Tuning an antibody Fv against a DnaA-like protein from Pedobacter

The starting design is an antibody Fv modelled against a DnaA-like protein from Pedobacter, possibly a single domain of it.

Target: MTVKPNRTVLYSDTDRKIIYDFWFNPNQTMKNIADKYGVSDYLVSKVTSQFIRTKDEERQKILKEAAALFKQNEGLP

Starting design: VH: EVQLVESGGGLVQPGGSLRLSCAASGFNIEFYYMHWVRQAPGKGLEWVAVVLELKGKINYADSVKGRFTISADTSKNTAYLQMNSLRAEDTAVYYCSRDSGRPRFHIDYWGQGTLVTVSS VL: DIQMTQSPSSLSASVGDRVTITCRASQDIGNYLAWYQQKPGKAPKLLIYSADKLESGVPSRFSGSRSGTDFTLTISSLQPEDFATYYCQQFNYDKLRWTFGQGTKVEIK

This is the structural model for those sequences.
Amino acid sequence: MTVKPNRTVLYSDTDRKIIYDFWFNPNQTMKNIADKYGVSDYLVSKVTSQFIRTKDEERQKILKEAAALFKQNEGLP
Amino acid sequence: EVQLVESGGGLVQPGGSLRLSCAASGFNIEFYYMHWVRQAPGKGLEWVAVVLELKGKINYADSVKGRFTISADTSKNTAYLQMNSLRAEDTAVYYCSRDSGRPRFHIDYWGQGTLVTVSS
Amino acid sequence: DIQMTQSPSSLSASVGDRVTITCRASQDIGNYLAWYQQKPGKAPKLLIYSADKLESGVPSRFSGSRSGTDFTLTISSLQPEDFATYYCQQFNYDKLRWTFGQGTKVEIK
């Protein structure tokens, strides 16, 4: 019986928020994203670089998860 | 294996209406800026409309605003261009296209195009 | 609104020639510019993105550059397969507008 590798990149909720703004608000600078979430420019660069190198299928899953966070934060019923 | 397949082009009289479809596969249309771009016979490329369905971002070229409506149906992974009050100058091949997104910012996939002819 | 003025509208050239095509933006667009090649009956094909970045699989004879609002596509040594029409395109996600240059047809001399 084969066990799937479990060394996937783990994204925090903050990482997913960074990815969301990076992808869906492309006019925002990397510095603006860092300032918005109170994180370093290095963290923003690291998270977005990892995301860019992700396969299209996994990227879609991450984007769906990131979008869900903003829907949750908008006070949905 | 990203593919975009346009359909719905044809011959229509001035003042008429037509709806173009862009069936997408290999990616989730909801998460991308999707464009319609047209090219009149022997002429250059003209951007027509954009939608980012997730964020509800939509815009149009001034030449079509008020007459054309872009939309997307995420359940069918399909974008649409509803064209009303058609004019002779709307005659063109209409391309559906996907924006690559950040960081590269270009059209990375184009459909084959569908021809719309507006003629008396 | 941002206008893209592309020049020349056409040119005739021989295989081996250096070809230069220019787009000028009516205002600052940063590096949000791409260059496309289009052959008759085909959809456009990306050559250059972000003003000066060569797309994977595109021959190195193609290059892009920017000086302020002036953008240049260069073909260092024209090949038979390079006879086509070339377009620049700007990308503006703030105003949600995208504009093509008028195109440059490169013809065999």

Numbering runs sequentially along each chain. Binder residues carry the label VH or VL, and unlabelled residues are the target's. All structures and binding changes here are computed predictions, with nothing measured in the lab.

CDR-H1 lies between the target's helical Trp23 and Phe24 and the helix bearing Gln60, Leu63 and Lys64. CDR-H2 gathers around Phe24. CDR-H3 reaches Phe22 and Ile52, and joins VL at the loop containing Pro26. Each step is made on the running best and compared with it.

1. What consequence does VH R102P have for binding? Result: predicted binding becomes weaker. VH Arg102, in CDR-H3, lies against Phe22 and Pro26 and hydrogen-bonds to the Gln28 backbone. Proline touches Phe22 and Trp23 but has no donor for that bond, a likely part of the cost. The VH Tyr32 bond to Gln60 and the VH Tyr33 contact with Pro26 also disappear. The starting design remains the running best.

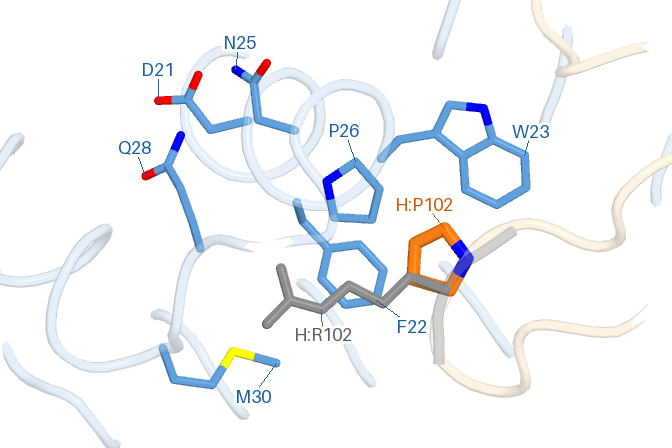
VH R102P near Phe22, Trp23, Pro26 and Gln28, with the old side chain gray, the new one orange and target residues blue. In every panel, a dashed line is a polar contact in that particular model; the discussion ignores those that don't recur across predictions.

2. Is there any binding penalty from VH Y32P? Result: none; the prediction is a bonus. VH Tyr32, in CDR-H1, rests on Trp23 and hydrogen-bonds to Gln60, whereas proline makes no lasting contact. The pose shifts: VH Glu30 forms a salt bridge with Lys64, VH Leu54 reaches Tyr20, and VH Tyr33 trades Pro26 for Phe24, while VH Phe31 lets go of Trp23 and Phe24. The benefit presumably comes from this resettling. The mutation is carried forward.

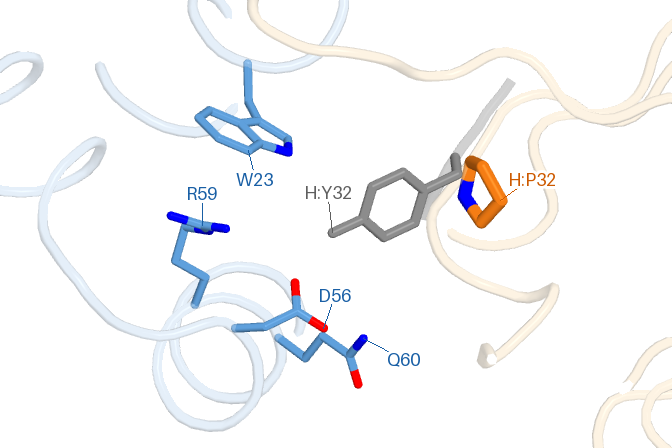
VH Y32P with Trp23, Asp56, Arg59 and Gln60.

3. With VH R102P made on this new background, which way does binding move? Result: sharply downward in the prediction. In the shifted pose, VH Arg102 hydrogen-bonds to the Phe22 backbone and lies against Phe22 and Trp23. With proline, the complex cannot be modelled reliably, so there are no new contacts to read. Arginine's reach and hydrogen bonding appear useful in either pose, and it stays.

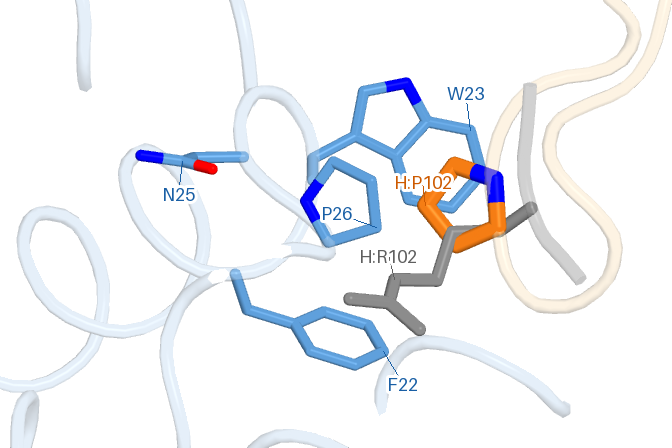
VH R102P beside Phe22, Trp23, Asn25 and Pro26.

4. Is binding better after VH F31L + P32F + L54H, or not? Result: better, yes, as modelled. VH Leu31 keeps the phenylalanine's contacts with Gln60, Leu63 and Lys64, and restores contact with Phe24 and a backbone hydrogen bond to Trp23. VH Phe32 settles against Trp23 and Gln60, where proline had no hold. In CDR-H2, VH His54 gives up Leu63 and Lys64 but adds a hydrogen bond to Tyr20. The pose shifts again, bringing VH Asn28 onto Gln60 and Lys64. Fuller coverage of the aromatic patch may explain the gain, though no mutation can be credited alone. All three join the running best.

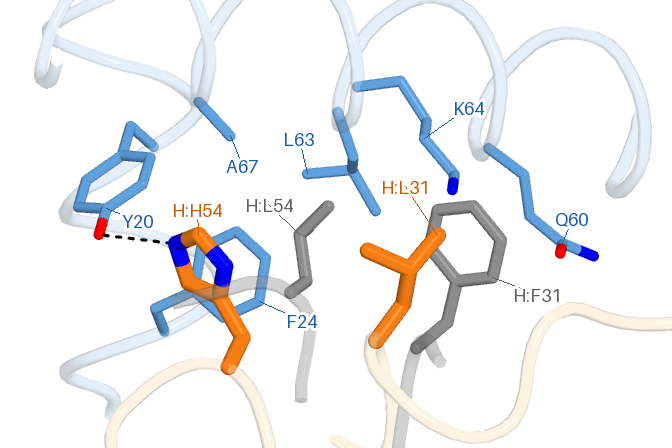
VH L54H and F31L among Tyr20, Phe24, Gln60, Leu63, Lys64 and Ala67.

5. Can you order VH F32Y + K55R + S100K without worrying about binding? Result: no, predicted binding drops steeply. VH Tyr32 adds a hydrogen bond to Asp56, and VH Arg55 extends the lysine's Phe24 contact to Tyr20. However, VH Lys100 meets Trp23, which serine only grazed, and brings a positive charge close to Arg59. VH Lys57 also loses its bond to the Phe24 backbone. Charge repulsion is a plausible contributor, although it is not tested alone. The set is dropped.

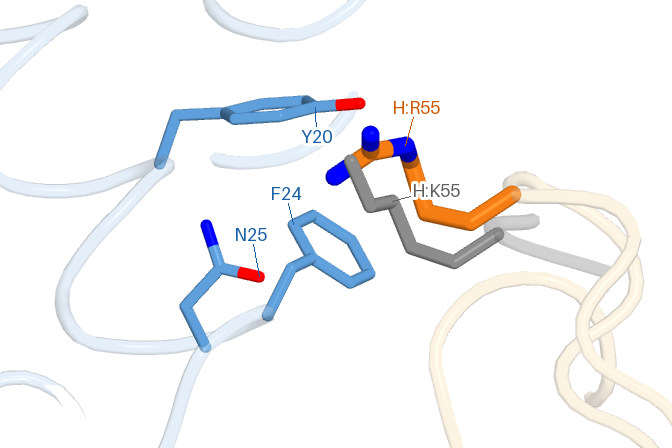
VH K55R next to Tyr20, Phe24 and Asn25.

6. Would you expect VH G26V + S100T + F105P + VL Y93W to help the binder engage the target? Result: no, it should hinder engagement badly. VH positions 26 and 100 stay marginal to the interface. VH Pro105 still touches Pro26, and the larger VL Trp93 spans Pro26 and Asn27. The losses lie elsewhere: VH Leu31 and VH Lys57 release Phe24, and VH Pro103 leaves Ile52. Altered loop shapes could be responsible, since removing glycine and adding proline both restrict the backbone. Nothing is kept.

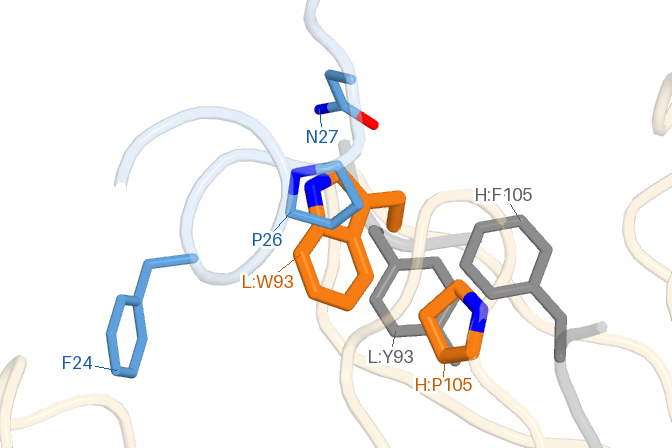
VL Y93W and VH F105P around Phe24, Pro26 and Asn27.

7. What does VH S100Y do to binding? Result: binding is predicted to weaken. VH Ser100, in CDR-H3, only skims Trp23. The much larger tyrosine brushes Trp23, Ile52 and Arg59 without settling against any of them. The contacts do not explain the decline, and serine stays.

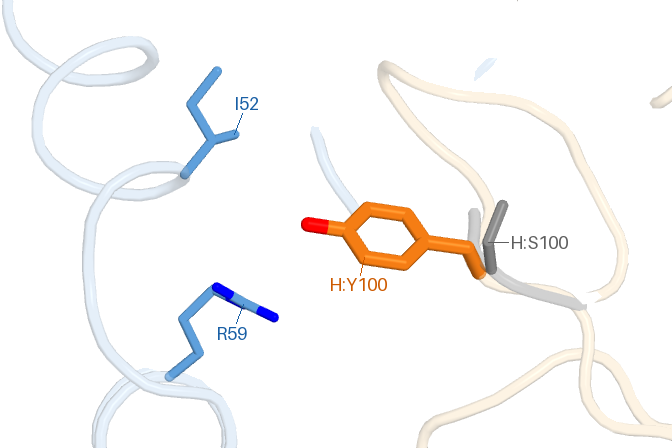
VH S100Y near Ile52 and Arg59.

8. Does VH G26Y + E30D + L52R + R102Y carry a binding penalty? Result: yes, a large predicted one. No trustworthy pose emerges, so only the old contacts offer clues. VH Gly26 is peripheral, but VH Glu30 pairs with Lys64, VH Leu52 covers Phe24, and VH Arg102 now bonds to the backbones of Phe22 and Gln28. Shortening the acid, putting charge against an aromatic ring and replacing arginine's donors could each hurt. The running best is unchanged.

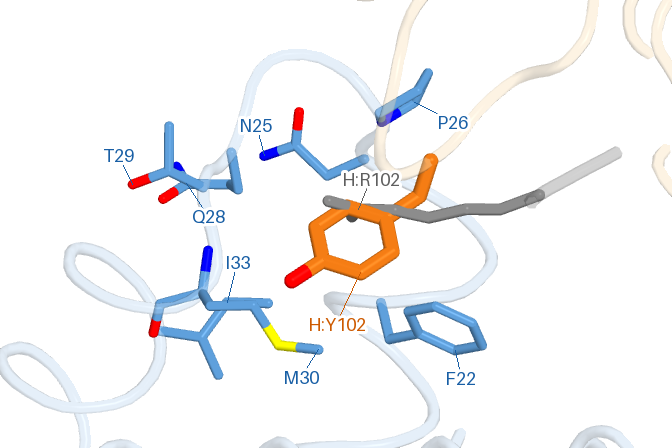
VH R102Y with Phe22, Asn25, Pro26, Gln28 and Met30.

9. For VH Y33V + F105T + VL D94F, in which direction does binding change? Result: predicted binding deteriorates greatly. The rings of VH Tyr33 and VH Phe105 both lie against Pro26, and neither smaller replacement keeps that contact. VL Phe94 still touches Asn27 but cannot make the aspartate's hydrogen bond. The VH Glu30 salt bridge goes too. Aromatic faces pair well with proline rings, so uncovering Pro26 is a reasonable suspect. The set is discarded.

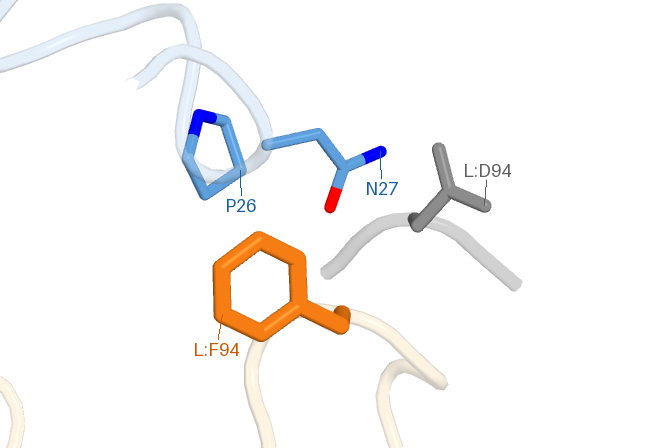
VL D94F beside Pro26 and Asn27.

10. After VH N28Y + L31T + P103W, is binding better or not? Result: it is far worse in the prediction, and the binder cannot be placed with confidence. In the running best, VH Asn28 hydrogen-bonds to Gln60, VH Leu31 sits among Phe24, Gln60, Leu63 and Lys64, and VH Pro103 meets Ile52. Threonine may underfill the leucine's site, or the new rings may crowd theirs, but these possibilities cannot be separated. None is adopted.

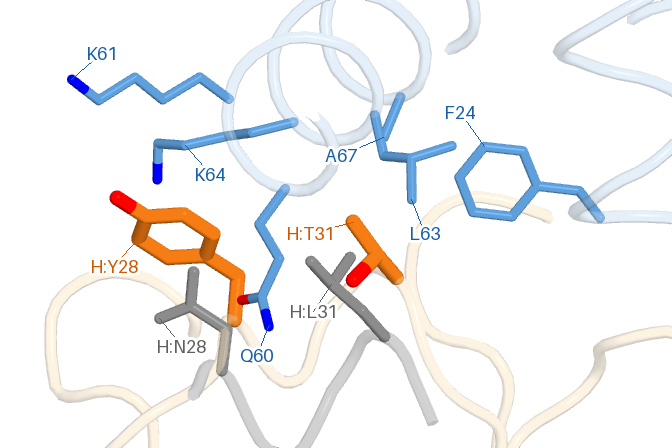
VH L31T and N28Y near Phe24, Gln60, Leu63 and Lys64.

11. Is VH F27E + L31F + R102L a safe order as far as binding goes? Result: no, binding is expected to fall a long way, again with no dependable pose. VH Phe27 has only glancing contact with Asp56 and Gln60, but it may support CDR-H1, and glutamate could put like charge near Asp56. VH Leu102 cannot supply arginine's side-chain hydrogen bonds. VH Phe31 was accommodated in earlier designs, so it is a less obvious suspect. The running best stands.

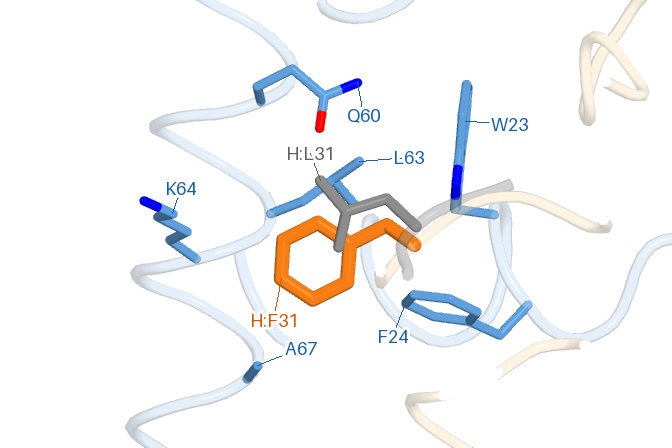
VH L31F among Trp23, Phe24, Gln60, Leu63 and Lys64.

12. Should VH N28Y + F32Y + K55Y + R102V help engagement? Result: no, modelled engagement suffers heavily. VH Tyr28 keeps the backbone bond to Gln60 but loses the side-chain bond and the Lys64 contact. VH Tyr32 again bonds to Asp56, while VH Tyr55 leaves Phe24 for Tyr20 and Asn25. VH Val102 touches Phe22, Trp23 and Pro26 without bonding to the target backbone. Nonpolar contact seems a poor substitute there, though the blame may be shared. These mutations are left behind.

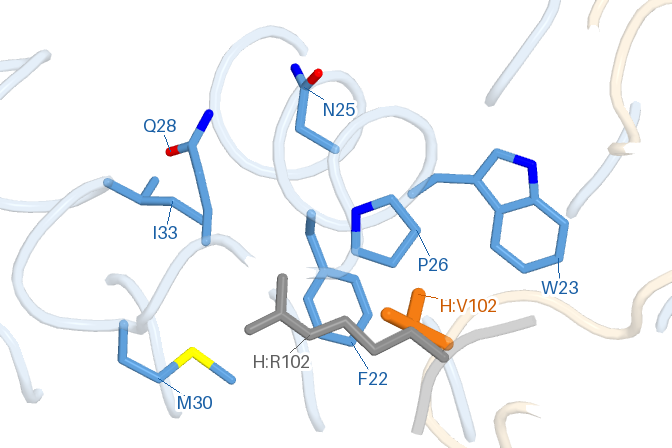
VH R102V with Phe22, Trp23, Pro26 and Gln28.

13. How does VH Y33L affect binding? Result: predicted binding becomes much weaker. VH Tyr33, in CDR-H1, rests against Pro26, while leucine finds no stable partner. VH Asn28 also loses its side-chain hold on Gln60 and Lys64, and VH Lys57 its bond to Phe24. This lone mutation agrees with the valine in step 9, suggesting that an aliphatic side chain cannot stand in for the ring. Tyrosine stays.

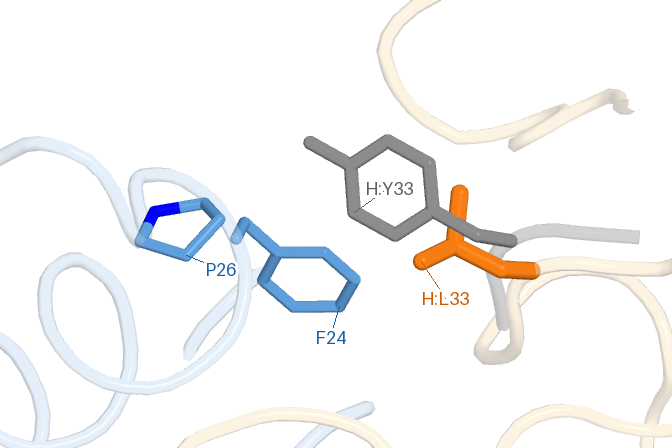
VH Y33L near Phe24 and Pro26.

14. Does VH N28T + R104W + VL Y32N + D94Q cost any binding? Result: no, it brings a predicted gain. VH Thr28 keeps the backbone bond to Gln60 and hydrogen-bonds to Lys64, while the VH Glu30 salt bridge to that lysine lapses. In CDR-H3, VH Arg104 has no regular partner, but tryptophan lies against Ile52 and Arg59. VL Gln94 holds Asn27 through a backbone bond, and VL position 32 has no sustained contact before or after. Swapping a positive charge for a broad ring beside Arg59 plausibly helps, but its share is unknown. All four enter the running best.

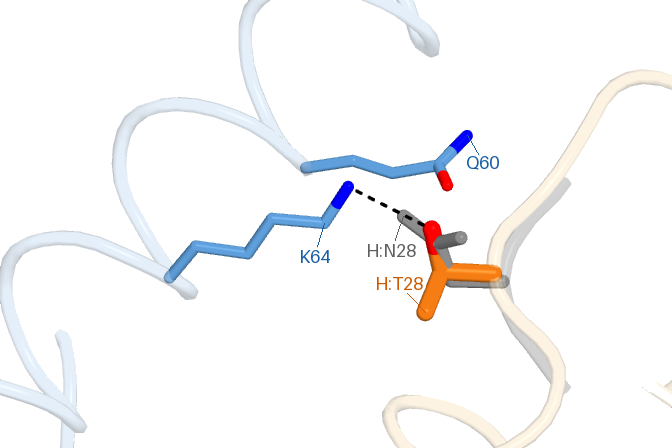
VH N28T beside Gln60 and Lys64.

15. Which way does VH R98S + G101R + F105Y move binding? Result: steeply downward, by prediction. All three sit in CDR-H3. VH Ser98 gives up the arginine's salt bridge with Asp56, VH Arg101 finds no partner where glycine skirted Trp23, and VH Tyr105 loses the phenylalanine's contact with Pro26. VH Arg102 also comes away from Phe22. The lost charge pair and a disturbed loop could both contribute. The set is not retained.

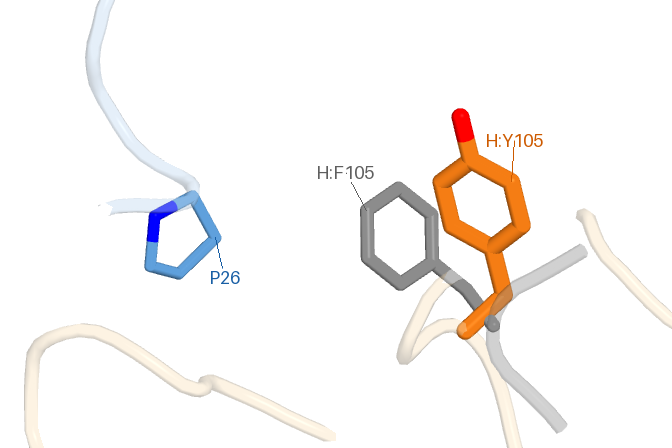
VH F105Y next to Pro26.

The best design overall comes from step 14 and differs from the start by VH N28T + F31L + Y32F + L54H + R104W + VL Y32N + D94Q. Its interface is modelled confidently, and its predicted binding is far better than the starting design's.

Final design: VH: EVQLVESGGGLVQPGGSLRLSCAASGFTIELFYMHWVRQAPGKGLEWVAVVLEHKGKINYADSVKGRFTISADTSKNTAYLQMNSLRAEDTAVYYCSRDSGRPWFHIDYWGQGTLVTVSS VL: DIQMTQSPSSLSASVGDRVTITCRASQDIGNNLAWYQQKPGKAPKLLIYSADKLESGVPSRFSGSRSGTDFTLTISSLQPEDFATYYCQQFNYQKLRWTFGQGTKVEIK

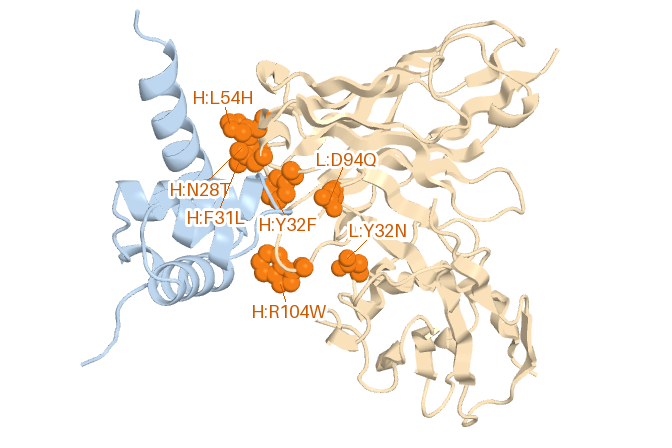
The whole final complex, with the target pale blue, the binder pale orange and side chains that differ from the start as orange spheres.

What does this target want from a binder? The predictions favor nonpolar cover for Trp23, Phe24 and Leu63, supplied by VH Leu31, VH Phe32 and VH Leu52, with hydrogen bonds at the edges from VH Thr28, VH His54 and VH Lys57. Around Pro26 they favor the aromatic rings of VH Tyr33, VH Phe105 and VL Tyr93, with a polar VL residue 94 beside Asn27. In CDR-H3 they favor VH Arg102 bonding to the Phe22 and Gln28 backbones, VH Arg98 opposite Asp56, and VH Pro103 and VH Trp104 against Ile52.

The predictions argue against aliphatic replacements for VH Tyr33, against giving up VH Arg102, and against enlarging VH Ser100, with positive charge near Arg59 a particular suspect. The evidence is most direct at VH positions 33, 100 and 102, where single mutations lower predicted binding. The other preferences rest on grouped mutations or modelled contacts and are more tentative.